# Refining a minibinder against a leucine-rich repeat protein

The starting design was a 63-residue minibinder, with one strand and three helices, set against a leucine-rich repeat protein from Cytophagales.

Target: MSPAIFDKGNISFFSLRRNFISSFPEIDKNNTELKVLNLENNNLNELPNSFVNFDSLQYLNISYNQFKEFPEVLFKLKNLKQLDISHNNLQLTKEELREISEKFQGKVNIQY

Starting design: SSIILALDDIRDPELAVAIAKSVFENGRLGPGLTEEQIERLEKWAEKNPLREPTEIEKKILNQ

Folding the sequences together gives this model.
């Protein structure tokens, strides 16, 4: 048995890079422990509205996915500090990116 | 105690989603997985050392 995978405790960092995930699951319960989520290089094009349940999330990497529109649920994440959404299909103008940053009240560093 | 879980490159999206749901709803890996899914994870883990977090990820975890 691998102790690291099945350790008891609070998972604060979770990475699922390069897993061909096309649909992220609904999150039915508030999660106050996850701070870092890396979903780089999957096939995501949206996030569920229940993504708001990551109440403590500070870093999200969704780079190298299939997003065509900015996932607006992210504006509801109260503790988000870093977002990597580079290498998607967003095609945002500089003004649109500034508007997104303003919706985050300038509290989120966005890698585009 | 904070746990780092990096399950990159499983390359089975259905298993990856099941793992994600287990971790997100229960705070730890295991609950909600079938015995078959657990066995597949254990076999994968024997061949795949966990990666280290990036510098950005480490900085956030140490806050």
């Amino acid at each position: 048995m691998s102790p690291a995978i099945f350790d008891k405790g609070n998972i604060s960092f979770f990475s699922l890079r390069r897993n061909f995930i096309s649909s992220f699951p609904e999150i039915d319960k508030n999660n106050t422990e996850l701070k870092v989520l890396n979903l780089e290089n999957n096939n995501l094009n949206e996030l569920p509205n229940s993504f708001v349940n990551f109440d403590s999330l500070q870093y999200l990497n969704i780079s190298y996915n299939q997003f065509k529109e900015f996932p607006e649920v992210l504006f509801k994440l109260k503790n988000l500090k870093q977002l990597d959404i580079s290498h998607n299909n967003l095609q945002l103008t500089k003004e649109e990116l500034r508007e997104i940053s303003e919706k985050f009240q300038g509290k989120v560093n966005i890698q585009y | 105690s904070s746990i780092i879980l990096a399950l990159d490159d499983i390359r089975d999206p259905e298993l990856a989603v099941a793992i994600a749901k287990s971790v997100f709803e229960n705070g730890r890996l295991g609950p909600g997985l079938t015995e078959e899914q657990i066995e597949r994870l254990e076999k994968w883990a024997e061949k795949n050392p966990l990666r280290e977090p990036t510098e950005i990820e480490k900085k956030i975890l140490n806050q």

The binder's strand paired with the target's backbone around Phe13, and the following loop met the target's Arg17, Arg18 and Asn19. The first helix covered a hydrophobic patch around target Phe14, the second rested on target Phe6, and the third lay across target Phe13, Val36 and Tyr59.

None of these binders was made or assayed; all structures and binding effects are predictions. Each swap was made on the best design so far, called the baseline.

## 1. Aspartate 9 to leucine

Binder Asp9, in the loop after the strand, formed a backbone hydrogen bond with target Arg17 and a salt bridge with target Arg18. With leucine, predicted binding was weaker. The backbone bond and packing against Arg18 survived, so the lost charge pair was a likely cause, although packing on target Phe20 also disappeared.

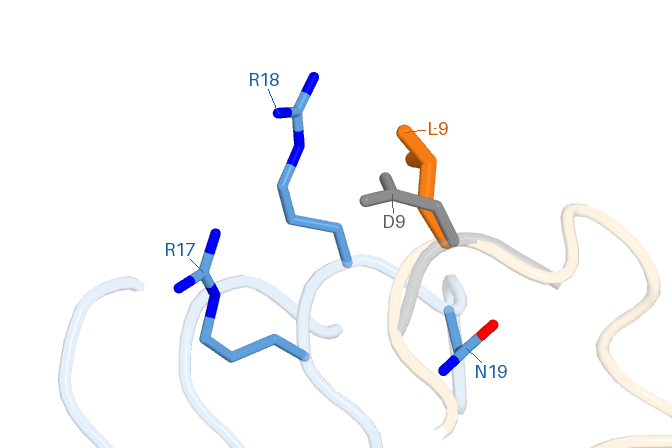
Aspartate 9 (gray) to leucine (orange), with target Arg17, Arg18 and Asn19 in blue. Throughout, dashed lines are the polar contacts of just the one model drawn; the text counts only contacts that most of the models share.

## 2. Aspartate 9 to glutamate

The same salt-bridging aspartate was next lengthened by one carbon. Predicted binding was essentially unchanged. Glutamate kept the bridge to target Arg18, suggesting that charge mattered more than length here.

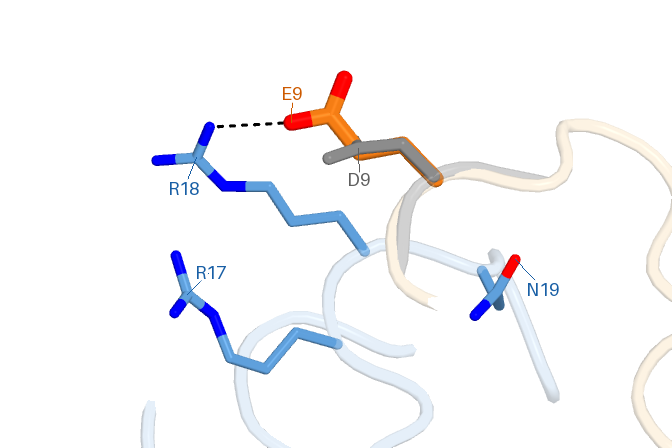
Aspartate 9 to glutamate, with target Arg17, Arg18 and Asn19.

## 3. Glutamine 63 to arginine

The binder's last residue, Gln63, hydrogen-bonded to target Lys81. The arginine design came out about level in the prediction. Arg63 found no lasting partner, implying that the original bond contributed little.

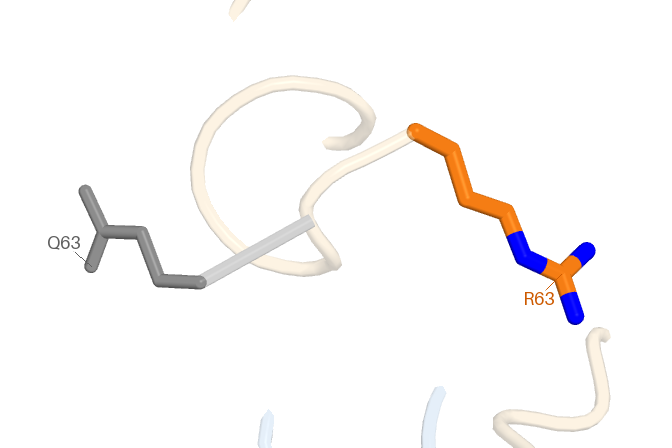
Glutamine 63 to arginine, with the old binder overlaid on the new pose and no target residue close enough to draw.

## 4. Proline 13 to glutamine

In the binder's first helix, Pro13 rested against target Phe20. The modelled interaction stayed about as strong after the swap. Glutamine kept that contact, reached target Ile21 and hydrogen-bonded to target Ser22, but these bonds may only have replaced bonds to water.

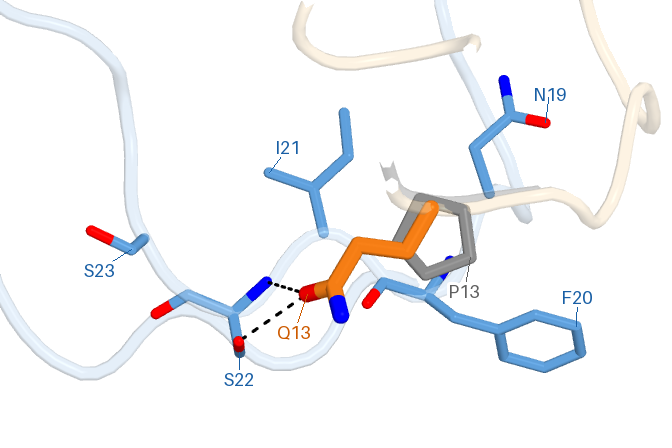
Proline 13 to glutamine, with target Asn19 through Ser23.

## 5. Glutamine 63 to valine

Binder Gln63, the partner of target Lys81, gave way to a small nonpolar residue. Predicted binding held steady. Like arginine, valine made no persistent contact, again suggesting a dispensable terminal side chain.

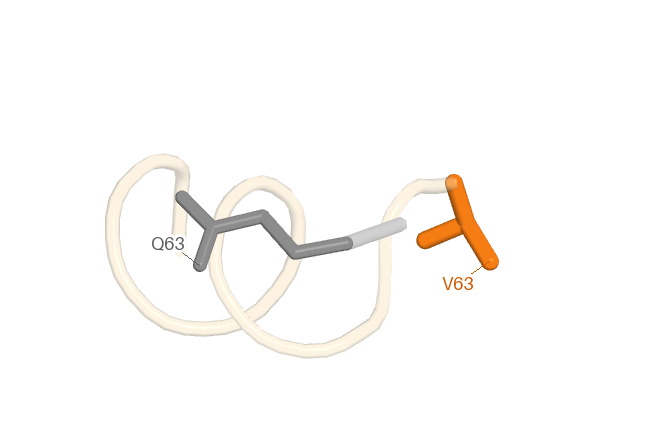
Glutamine 63 to valine, with the old binder overlaid on the new pose and no target residue within drawing range.

## 6. Aspartate 8 to tyrosine

Asp8, in the binder's loop, hydrogen-bonded to target Ser15 and the backbone of target Arg17, and formed a salt bridge with that arginine. This design came out far behind in the prediction. Tyrosine only grazed target Arg17 and Asn19, and neighboring backbone bonds rearranged. A bulky neutral ring probably could not replace a compact carboxylate that organized the loop.

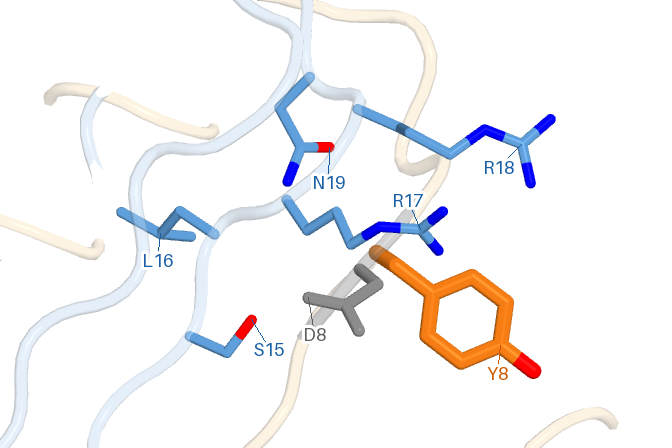
Aspartate 8 to tyrosine, with target Ser15 through Asn19.

## 7. Leucine 61 to tyrosine

From the third helix, binder Leu61 touched target Ser12, Phe13 and Val36. Tyrosine left predicted binding about the same. It lost Val36 but kept the other two, apparently enough packing for this position.

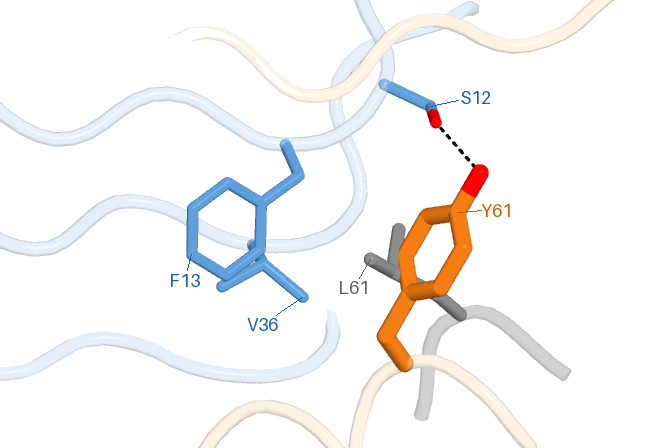
Leucine 61 to tyrosine, with target Ser12, Phe13 and Val36.

## 8. Glutamate 57 to glutamine

Binder Glu57, in the same helix, lay against target Phe13, Val36 and Tyr59 and hydrogen-bonded to target Asn38. There was no appreciable change in predicted binding. Glutamine retained only Phe13, so the other contacts seemed to add little.

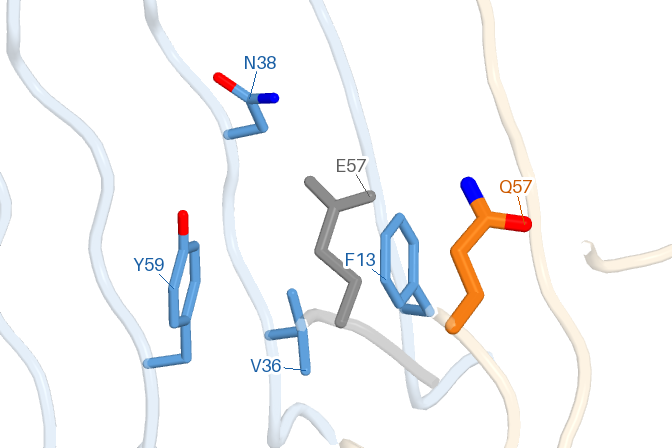
Glutamate 57 to glutamine, with target Phe13, Val36, Asn38 and Tyr59.

## 9. Serine 2 to lysine

Just before the strand, binder Ser2 brushed target Asn10 and Ser12. With lysine, predicted binding was stronger, and this design became the baseline. Lys2 made only glancing contact with Ser12, so the contacts did not explain the gain.

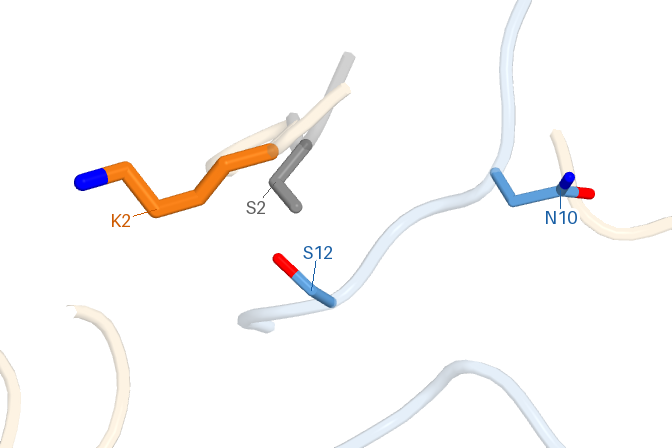
Serine 2 to lysine, with target Asn10 and Ser12.

## 10. Isoleucine 10 to histidine

The binder's loop residue Ile10 hydrogen-bonded through its backbone to target Asn19. The swap sharply reduced predicted binding. Histidine kept that bond, but binder Arg11 lost its own to Asn19, and binder Ile3 lost one to target Ser12. Isoleucine may have supported the loop's shape from within the binder.

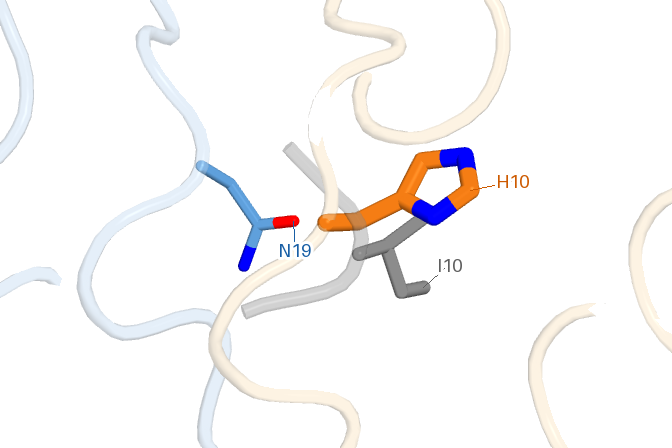
Isoleucine 10 to histidine, with target Asn19.

## 11. Alanine 6 to phenylalanine

Ala6, on the binder's strand, lightly touched target Phe13 and Ser15. The design finished roughly even with the baseline in the prediction. Phenylalanine packed against both residues, but losses elsewhere, including the salt bridge from binder Asp8 to target Arg17, may have offset this.

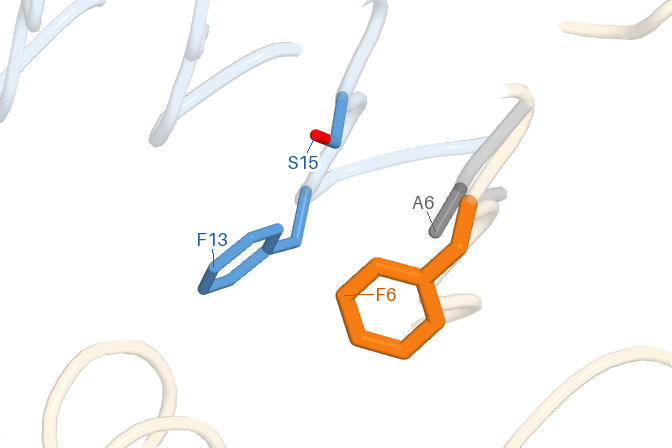
Alanine 6 to phenylalanine, with target Phe13 and Ser15.

## 12. Isoleucine 3 to valine

The binder's strand residue Ile3 lay against target Gly9, Asn10 and Ile11 and paired with the backbone of target Ser12 and Phe13. Predicted binding hardly moved. Valine preserved the pairing and traded Gly9 for target Lys8, consistent with both beta-branched residues suiting a strand.

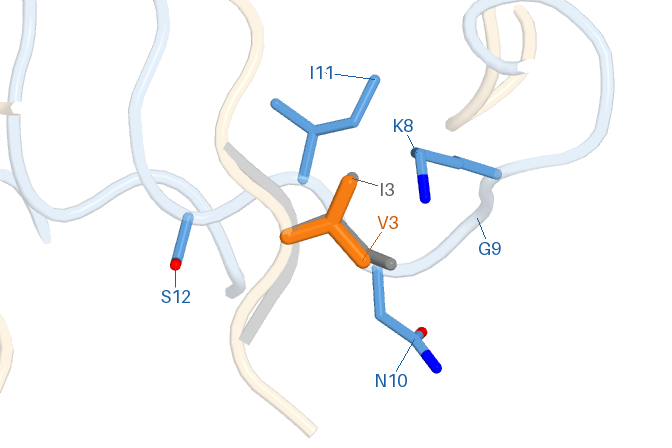
Isoleucine 3 to valine, with target Lys8 through Ser12.

## 13. Alanine 6 to asparagine

Binder Ala6, at the fringe of target Phe13 and Ser15, next became polar. The modelled interaction got weaker. Asparagine skimmed only Ser15, and binder Ile19 lost contact with target Phe14. That loss had also accompanied phenylalanine, so a likelier cause was asparagine's poor fit to a strand beside an aromatic ring.

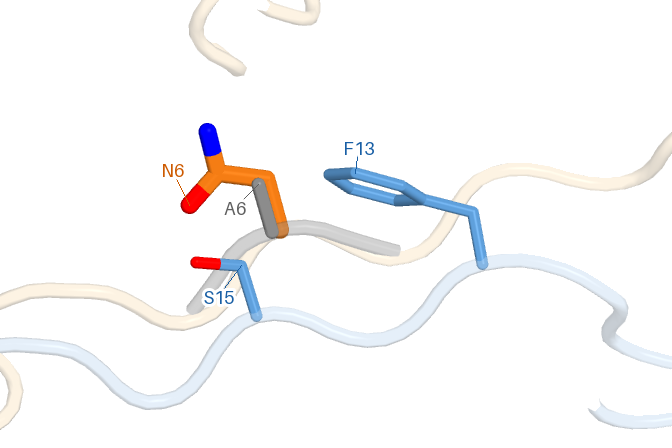
Alanine 6 to asparagine, with target Phe13 and Ser15.

## 14. Leucine 7 to aspartate

At the start of the binder's loop, Leu7 used its backbone to hydrogen-bond to target Ser15 and Asn19. Predicted binding was much weaker with aspartate. Both bonds vanished, leaving faint contacts with target Arg17, Arg18 and Asn19, and binder Ile3 lost its bonds to target Ser12. A carboxylate so near the backbone may have competed for its hydrogen bonds.

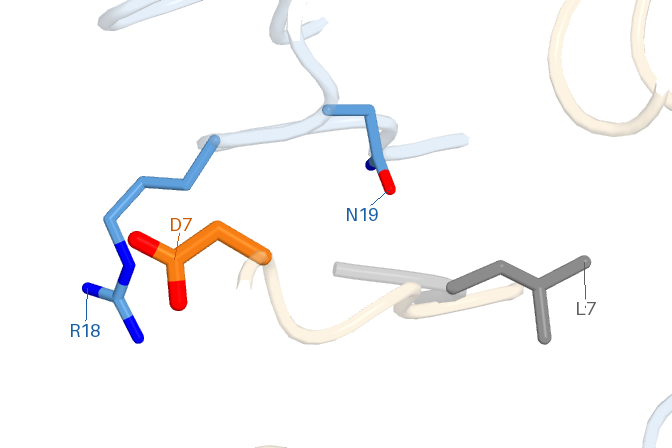
Leucine 7 to aspartate, with target Arg18 and Asn19 and the old binder overlaid on the new pose.

## 15. Glutamate 57 to proline

This swap again replaced binder Glu57, which contacted target Phe13, Val36, Asn38 and Tyr59. The prediction put the design neither clearly ahead nor behind. Proline touched target Tyr59 and Gln82, and was perhaps tolerated because it sat near the start of the helix.

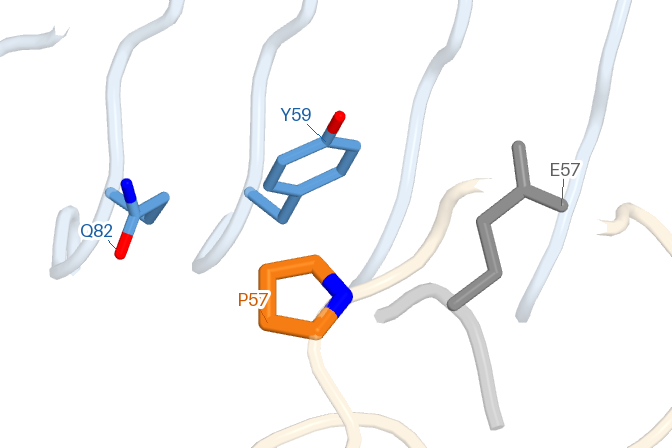
Glutamate 57 to proline, with target Tyr59 and Gln82 and the old binder overlaid on the new pose.

## 16. Leucine 7 to glutamate

Binder Leu7, with its backbone bonds to target Ser15 and Asn19, was exchanged for the other acidic residue. Predicted binding improved, and the design became the baseline. Glutamate kept both bonds and added packing against target Leu16. Its extra carbon, relative to aspartate, probably allowed that contact while holding the charge clear of the backbone.

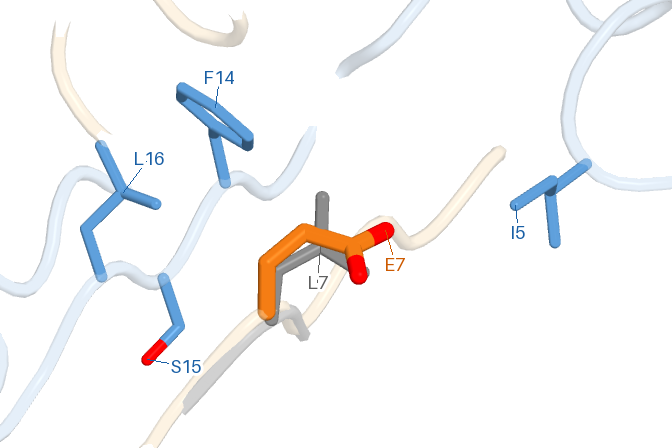
Leucine 7 to glutamate, with target Ile5, Phe14, Ser15 and Leu16.

## 17. Lysine 2 to arginine

Ahead of the strand, binder Lys2 only just reached target Ser12. Predicted binding was effectively unchanged, so lysine stayed. Arginine made the same marginal contact, hinting that either long, positive side chain would serve.

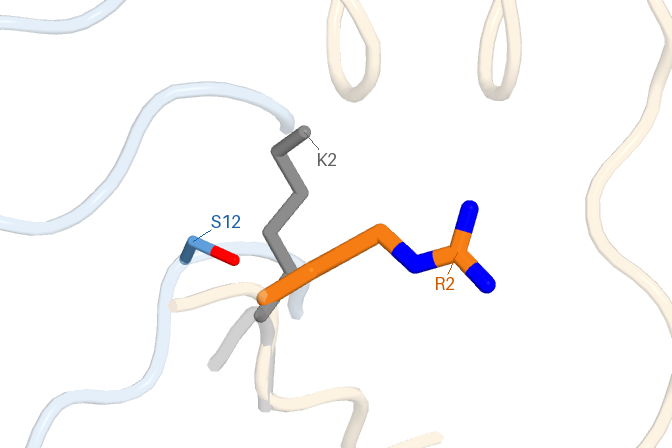
Lysine 2 to arginine, with target Ser12.

## What the target favors

The best design carried serine 2 to lysine and leucine 7 to glutamate. It came out far ahead of the start in the prediction, with a confidently modelled interface.

Final design: SKIILAEDDIRDPELAVAIAKSVFENGRLGPGLTEEQIERLEKWAEKNPLREPTEIEKKILNQ

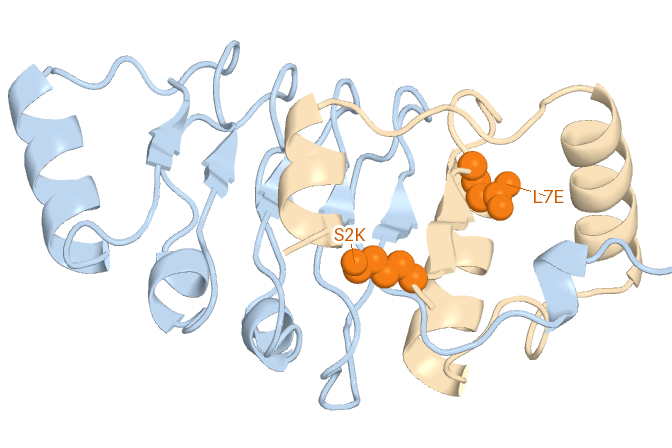
The final complex, with the target pale blue, the binder pale orange and the changed side chains, Lys2 and Glu7, as orange spheres.

The predictions favored a binder whose strand and loop stayed hydrogen-bonded along target Ser12 to Asn19. In the binder, that meant glutamate at position 7, aspartate at 8 facing target Arg17, either acid at 9 facing target Arg18, and isoleucine at 10. Lysine or arginine suited position 2, isoleucine or valine position 3, and alanine or phenylalanine position 6.

Binder Leu5, Val23 and Phe24 covered target Phe14, and binder Leu29, Ile38 and Leu41 covered target Phe6, although these hydrophobic residues were never varied. Binder positions 13, 57, 61 and 63 accepted the swaps tried without predicted gain. The predictions disfavored asparagine at 6 and leucine at 9, and above all aspartate at 7, tyrosine at 8 and histidine at 10, each of which disturbed the loop's backbone bonds to the target.